Side-chain changes in a minibinder against a Microvirga response regulatory protein

The target was a response regulatory domain-containing protein from Microvirga.

Target sequence: MSVPCCMIVEDQALIGMSLEAYLEDAGFAIAGPFLTCADALQWLEHNTPQVAVLDMSLRDGTALPIAHALKERNTPFAVYSGLPFTAGLPAELQGVPWLEKPVPREELTQVITRLGRPTS

Starting binder sequence: HPVREIEKEVLDEVMEEAAEFVEEKLEEFGVESEEALEEVYGELEFLKGLLEGMFEKGPALAIFEDELYFYLRVFKRLIRVILEEDRRRNQ

Computed backbone of the complex, before any changes:
Amino acid sequence: MSVPCCMIVEDQALIGMSLEAYLEDAGFAIAGPFLTCADALQWLEHNTPQVAVLDMSLRDGTALPIAHALKERNTPFAVYSGLPFTAGLPAELQGVPWLEKPVPREELTQVITRLGRPTS
Amino acid sequence: HPVREIEKEVLDEVMEEAAEFVEEKLEEFGVESEEALEEVYGELEFLKGLLEGMFEKGPALAIFEDELYFYLRVFKRLIRVILEEDRRRNQ
Repeated sequence: MSVPCCMIVEDQALIGMSLEAYLEDAGFAIAGPFLTCADALQWLEHNTPQVAVLDMSLRDGTALPIAHALKERNTPFAVYSGLPFTAGLPAELQGVPWLEKPVPREELTQVITRLGRPTS
Repeated sequence: HPVREIEKEVLDEVMEEAAEFVEEKLEEFGVESEEALEEVYGELEFLKGLLEGMFEKGPALAIFEDELYFYLRVFKRLIRVILEEDRRRNQ
């Protein structure tokens, strides 16, 4: 039995490990947490996750290049942010679930599980 | 609602346990590295800020007692990772 892979991109160690624990409990194998955009993009050179959770602010910039790469692969993702949703988001983020930190464990896992569910 | 039932005493208990765990593990590992000490206490301060911020927003964030203890468990894992990495770097 293979488990779905969830990619986590988050530069705050406590938050990343918390996400890892939540999603492992929900039945995901975890890629990351990746602390930088560069490390996440390097992993994507050879791998594709079934779903991802992205913080948009990272140590080396923004996660927008990762969001673009995932969109090209039709890999669903959610944003997990300490900031509320704001208008004027880039096109890569239109229609993407926005989870404001902290979110109840059950809500996070439900959103990610729904996004990572195989179609048909 | 569990958020309405969370007492400041529970937050204080979680933070006291976190601080005691840090002191116990620093002694157990015998850490004298300034880098490791700064990292460990930095994470303790981050945990404090995170939990206090969540508690301040309480009803709006639906914070539960279980969530506070969950963060404590993750914090304890993080401290072990930091100290194990420090030992590896300093051998």

All structures and binding outcomes here were predicted by a computer model, and none was measured.

Round 1 made two changes to the starting binder, L50F in helix 2 and F70R in helix 3, and predicted binding was essentially unchanged. F50 kept the leucine's contact with target I15 and also reached P102. R70 gave up the phenylalanine's packing against target S18, A21, Y22 and R105 and brought a like charge near R105, which lost its salt bridge to binder E67. A gain at one site may have offset a loss at the other. The start remained the running best.

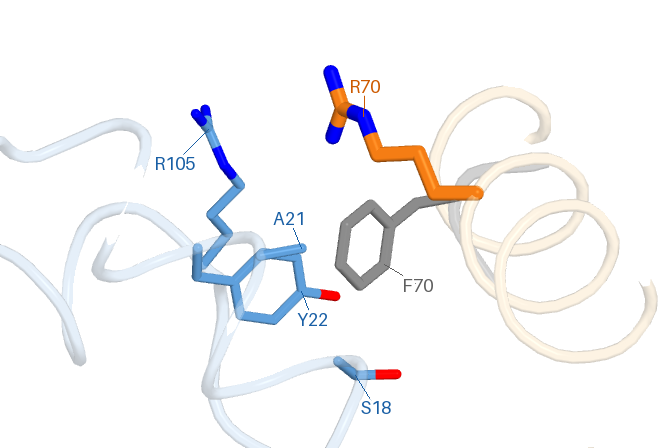
F70R beside target S18, A21, Y22 and R105, with the old side chain in gray, the new one in orange and target residues in blue. The close-ups each come from a single predicted structure, whose polar contacts are dashed; the text follows the consensus of the predictions, so the two can differ.

Round 2 tried Y71T in helix 3 and gave a large predicted loss. Y71 had rested against target S18, and with threonine the model could not place the binder reliably. The short, branched side chain probably could not fill the space occupied by the ring. Y71 stayed.

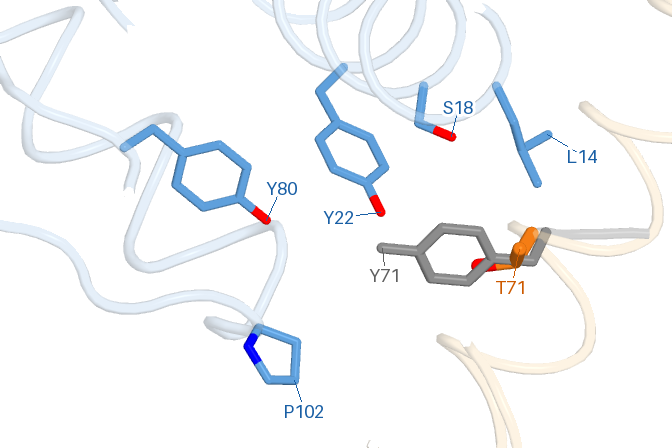
Y71T with target L14, S18, Y22, Y80 and P102.

Round 3 paired L61M with L78H, both in helix 3, and predicted binding was sharply reduced. L61 had touched target P102, while L78 had covered A13, L14 and M17 on a target helix. No dependable complex emerged. Polar histidine plausibly suited that nonpolar patch poorly, though its effect could not be separated from that of L61M. Neither was kept.

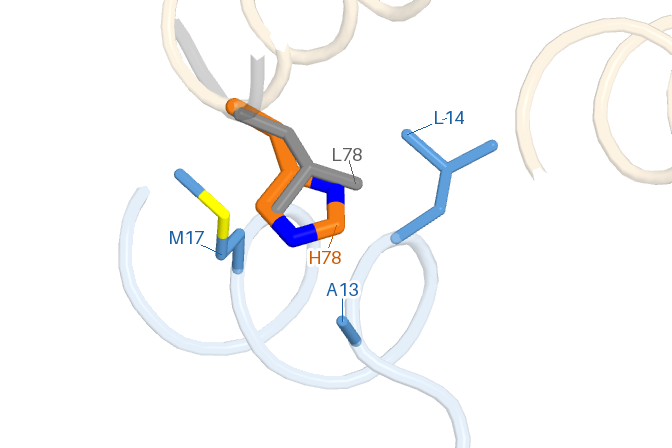
L78H next to target A13, L14 and M17.

Round 4 introduced D66S and V74M in helix 3, and predicted binding improved. D66 had only grazed target R105, whereas S66 formed a hydrogen bond with it. M74 kept the valine's contact with target S18 but lost L14 and M17. Elsewhere, binder L50 reached target P102, and binder K57 gained hydrogen bonds to the target backbone at E100 and P102. The added polar bonds may have outweighed the lost packing, but neither change was tested alone. This variant became the running best.

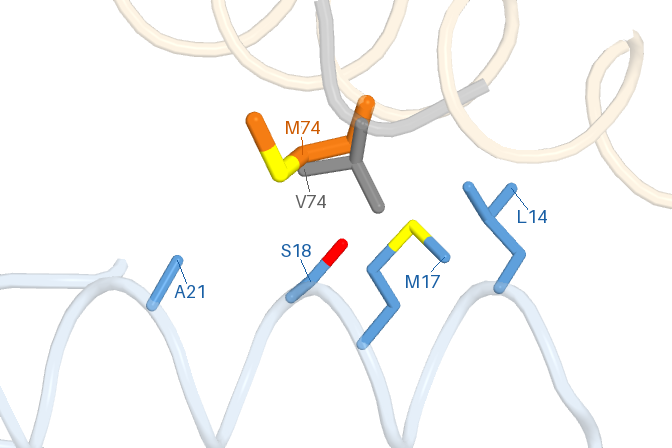
V74M among target L14, M17, S18 and A21.

Round 5 combined F46Q and L50V in helix 2 with R77V and L78I in helix 3. By the model, it was far less likely to bind. In the running best, F46 lay against target Q12, L14 and I15, L50 against target I15 and P102, R77 against target M17, and L78 against the target patch around A13. The variant had no trustworthy placement and was dropped. Shorter, more polar or differently branched side chains probably covered this largely hydrophobic surface less well.

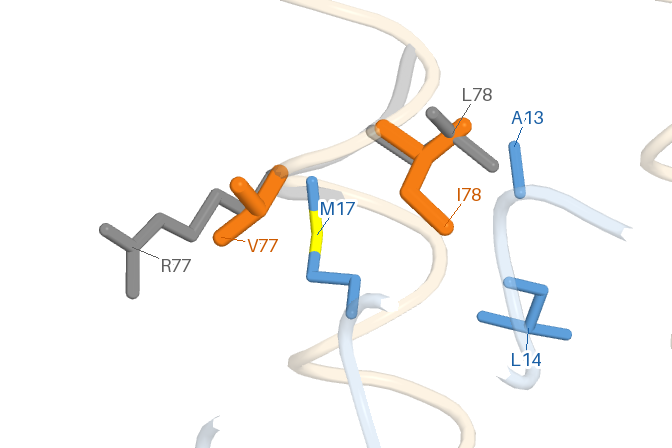
L78I and R77V near target A13, L14 and M17, with the variant overlaid on the earlier design's pose.

Round 6 tested F70Q alone, which was predicted to weaken binding greatly. Glutamine still touched target Y22 and made a hydrogen bond to R105, but no longer covered S18 or A21. Binder L61 gained target P104, while the contacts of binder L50 and K57 with the target's E100–P102 loop disappeared. A hydrogen bond apparently did not make up for the ring's broad packing. The milder result with arginine in round 1 might reflect its longer side chain or the accompanying L50F. F70 was retained.

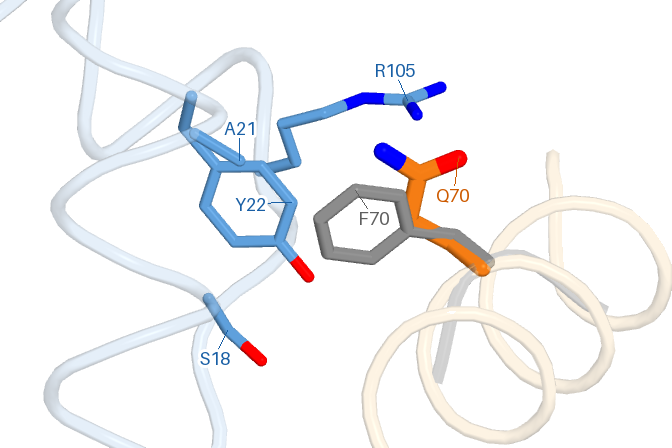
F70Q with target S18, A21, Y22 and R105.

Round 7 brought together F46D, L50Y, G53P and E67H, and the result was far inferior by the score. G53 in helix 2 had just brushed target P102. E67 in helix 3 had lain against target P104 and R105, holding the latter by a salt bridge and a backbone hydrogen bond. The model found no convincing arrangement for the variant. A charge at 46 facing nonpolar residues, a hydroxyl at 50, proline within a helix and removal of the acid at 67 were all possible causes. The set was discarded.

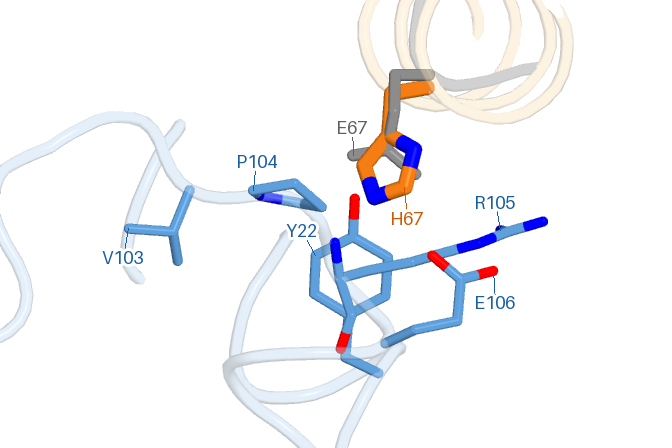
E67H alongside target Y22, V103, P104, R105 and E106.

Round 8 applied G53V, E67Y, M74L and L78D, with a large predicted loss. The original residues had met the target at P102, P104 and R105, S18, and the A13 patch, respectively. The new complex was too uncertain to read contacts from. Burying aspartate against target A13, L14 and M17 would be costly, and tyrosine could not replace the glutamate's charge, but no single cause was isolated. The running best stood.

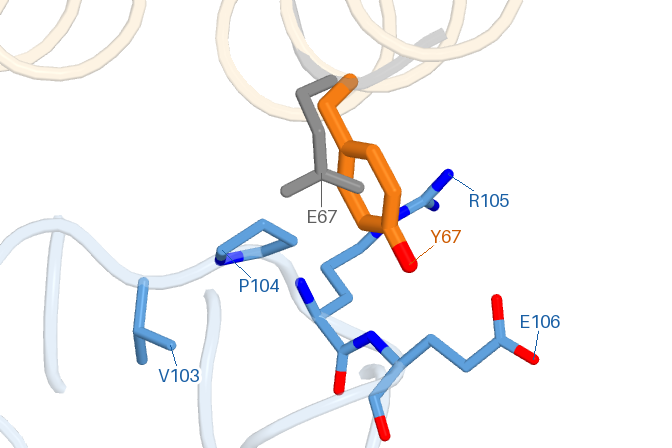
E67Y near target V103, P104, R105 and E106, with the variant superimposed on the earlier design's pose.

Round 9 made the single change G53S, which was predicted to strengthen binding. Where glycine had scarcely reached target P102, serine packed against it, and binder I63 gained contact with target P104. A small side chain probably filled a gap beside the target loop, and replacing flexible glycine may also have steadied helix 2. S53 was carried forward.

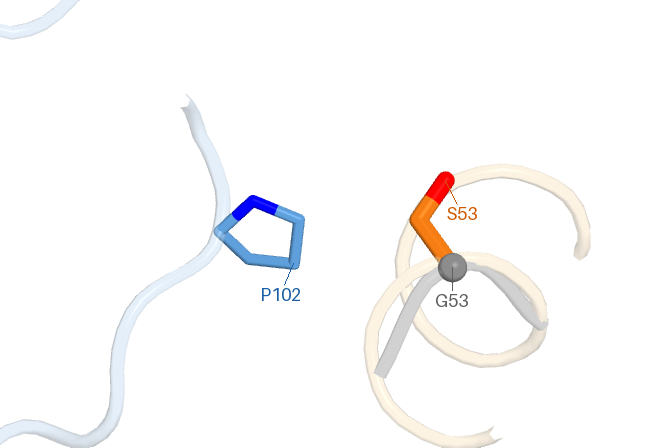
G53S beside target P102.

Round 10 combined L50W, M54F, I63T and M74V, for a predicted gain. W50 kept target I15 and P102 and added L14 and K101, spanning the target's helix and loop. F54, a turn further along helix 2, added target V103 to the methionine's contact with P102. T63 in helix 3 largely let go of target P104, while the restored V74 recovered target L14 and M17 alongside S18. Broader hydrophobic coverage was a likely explanation, though the credit belonged to the set. It became the running best.

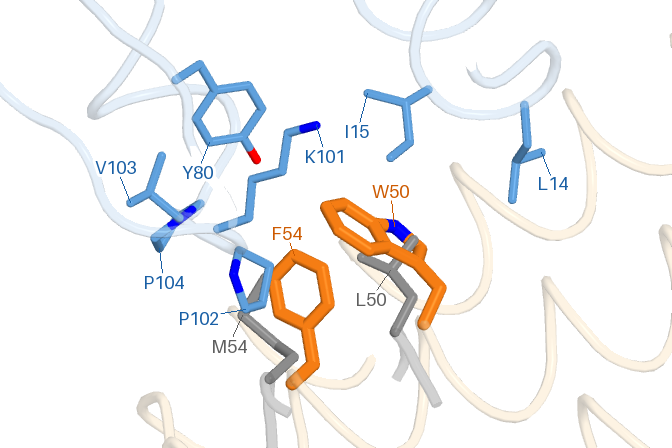
L50W and M54F with target L14, I15, Y80, K101, P102, V103 and P104.

Round 11 tried S53M, leaving predicted binding about the same. Methionine touched target K101 as well as P102, and binder W50 traded target L14 for Y80. The position evidently had room for a longer side chain, but the extra reach brought no clear benefit. The running best kept S53.

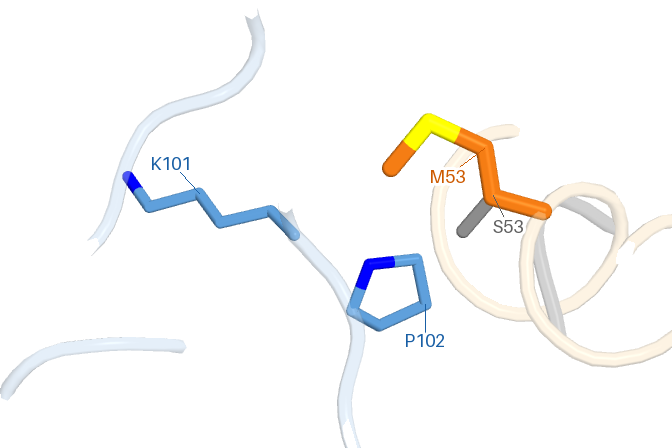
S53M next to target K101 and P102.

Round 12 paired F46V with F70N, and predicted binding fell steeply. V46 held target L14 but lost Q12 and I15. N70 only skimmed target Y22 and R105, where the ring had packed against both and S18. Binder Y71 gained packing and a hydrogen bond with target Y22, but binder W50 lost target L14 and binder E67 lost its salt bridge. Shrinking both aromatic residues probably left too much surface uncovered, and the pair was rejected.

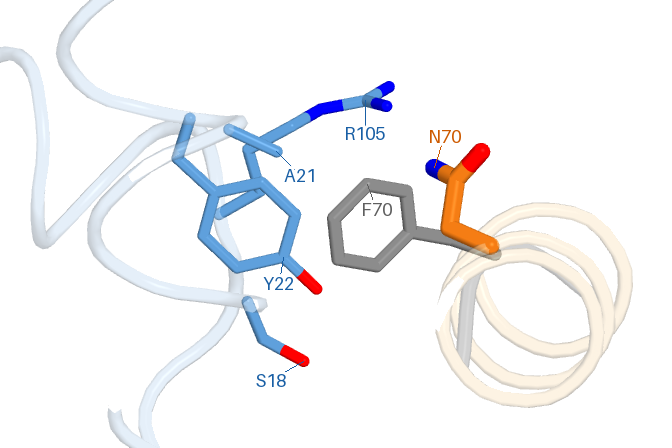
F70N among target S18, A21, Y22 and R105.

Round 13 placed P2L in helix 1 and was about level by the score. Neither proline nor leucine made a lasting contact with the target. Binder W50 lost target L14 even with this remote change, suggesting that this contact was marginal. The change was not adopted.

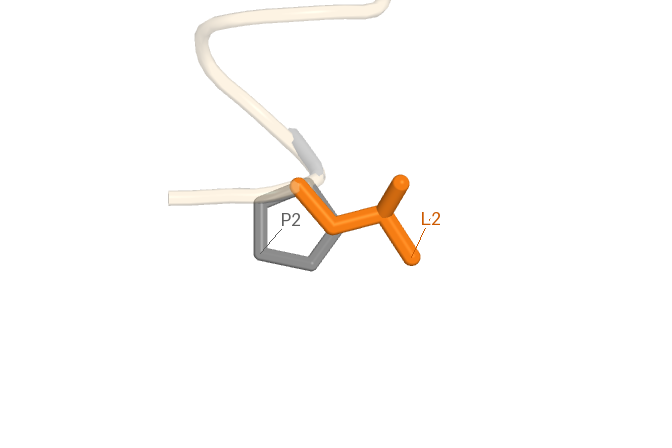
P2L, with no target residue near enough to be drawn.

Round 14 introduced L47N, F54I, F70P and Y71I, making the binder much less likely to bind, by the model. L47 in helix 2 had touched target L14, F54 had covered target P102 and V103, and the binder rings at 70 and 71 had both met target S18. The variant could not be positioned with confidence. Losing those rings, adding a polar group at 47 and putting proline into helix 3 could each have contributed. None was kept.

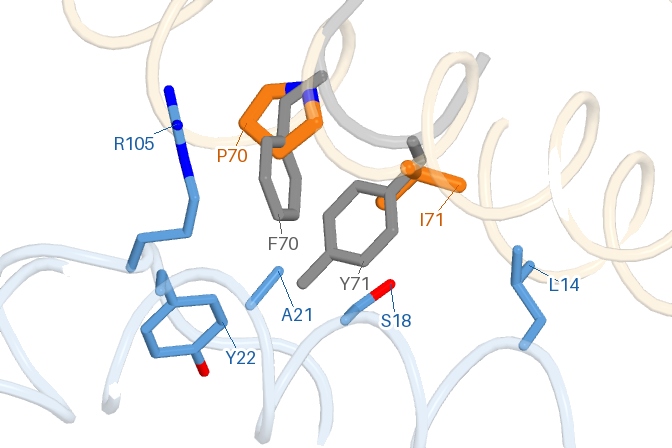
F70P and Y71I near target L14, S18, A21, Y22 and R105, with the variant overlaid on the earlier design's pose.

Round 15 tested S53K, T63N, F70M and L78F, and the predicted loss was large. K53 still touched target P102, while N63 made no steady contact. M70 retained target S18 and Y22 but lost R105, and F78 retained target A13 and M17 but lost L14. Binder E67 and Y71 gained hydrogen bonds to target Y22, and binder L61 reached target P104, but the E67 salt bridge and the W50 contact with target L14 vanished. A poorer fit around target R105 and L14 may have been responsible. The running best was unaltered.

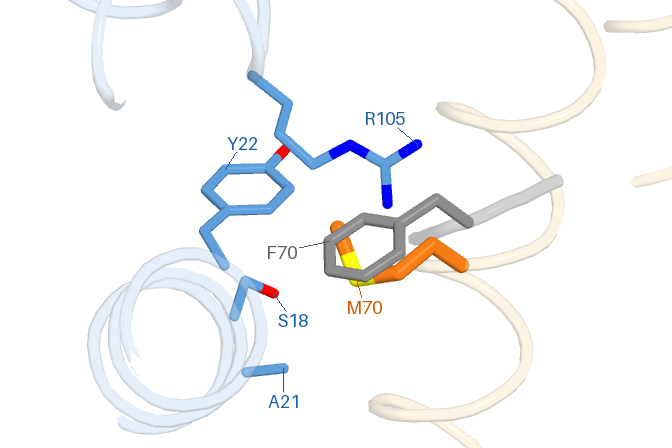
F70M with target S18, A21, Y22 and R105.

Round 16 reversed a charge with E67K, and predicted binding was greatly reduced. The glutamate's packing on target P104 and R105, its backbone hydrogen bond and its salt bridge all went, and lysine found no stable partner. Binder F54 also lost target V103, and binder F70 lost target R105, although binder Y71 gained a hydrogen bond to target Y22. Repulsion between lysine and the target arginine probably loosened this whole region. E67 stayed.

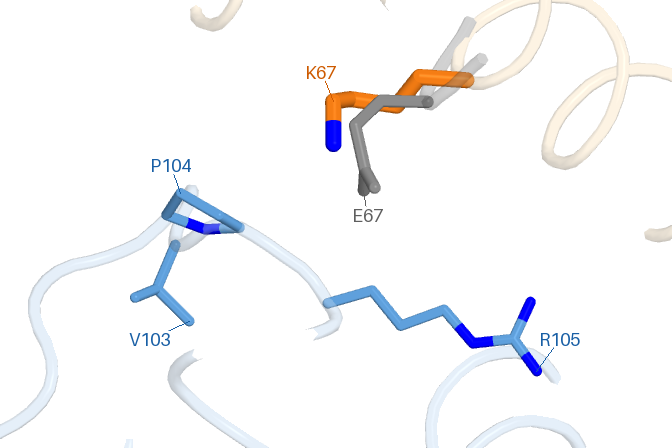
E67K beside target V103, P104 and R105.

The best design overall came from round 10. It differed from the start by L50W, G53S, M54F, I63T and D66S, was far superior by the score, and had a confidently predicted interface.

Final binder sequence: HPVREIEKEVLDEVMEEAAEFVEEKLEEFGVESEEALEEVYGELEFLKGWLESFFEKGPALATFESELYFYLRVFKRLIRVILEEDRRRNQ

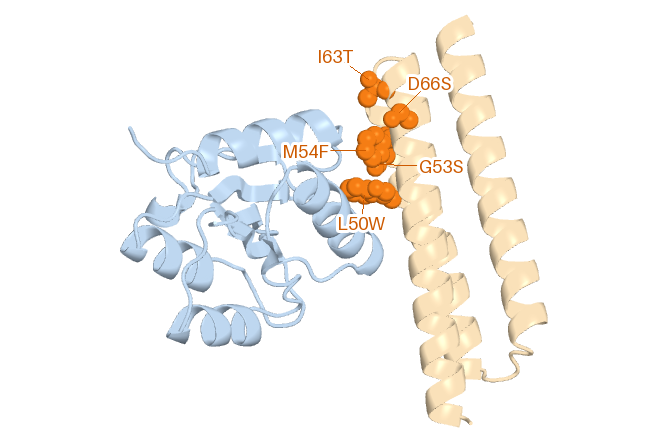
The whole final complex, with the target in pale blue, the binder in pale orange and side chains that differ from the start as orange spheres.

The predictions favored a binder whose helices 2 and 3 covered the target helix from A13 to Y22 and the loop leading into R105. Against the target helix, they favored aromatic residues at binder positions 46, 70 and 71, supported by aliphatic L47, V74 and L78 and the long side chain of R77. Single changes supported F70 and Y71, while the evidence for the others came from combinations.

At the target loop, the predictions favored large aromatics at binder positions 50 and 54, tested as part of a set, with K57 bonding to the target backbone. Serine was preferred to glycine at 53, and methionine did about as well as serine. Around target R105, they favored an acid at binder position 67, accompanied by a small hydrogen-bonding residue at 66.

The clearest things to avoid, by the model, were lysine at binder position 67, glutamine at 70 and threonine at 71. Combined changes also argued, less directly, against smaller residues at 46, polar or charged residues at 46 and 78, and proline within either contacting helix.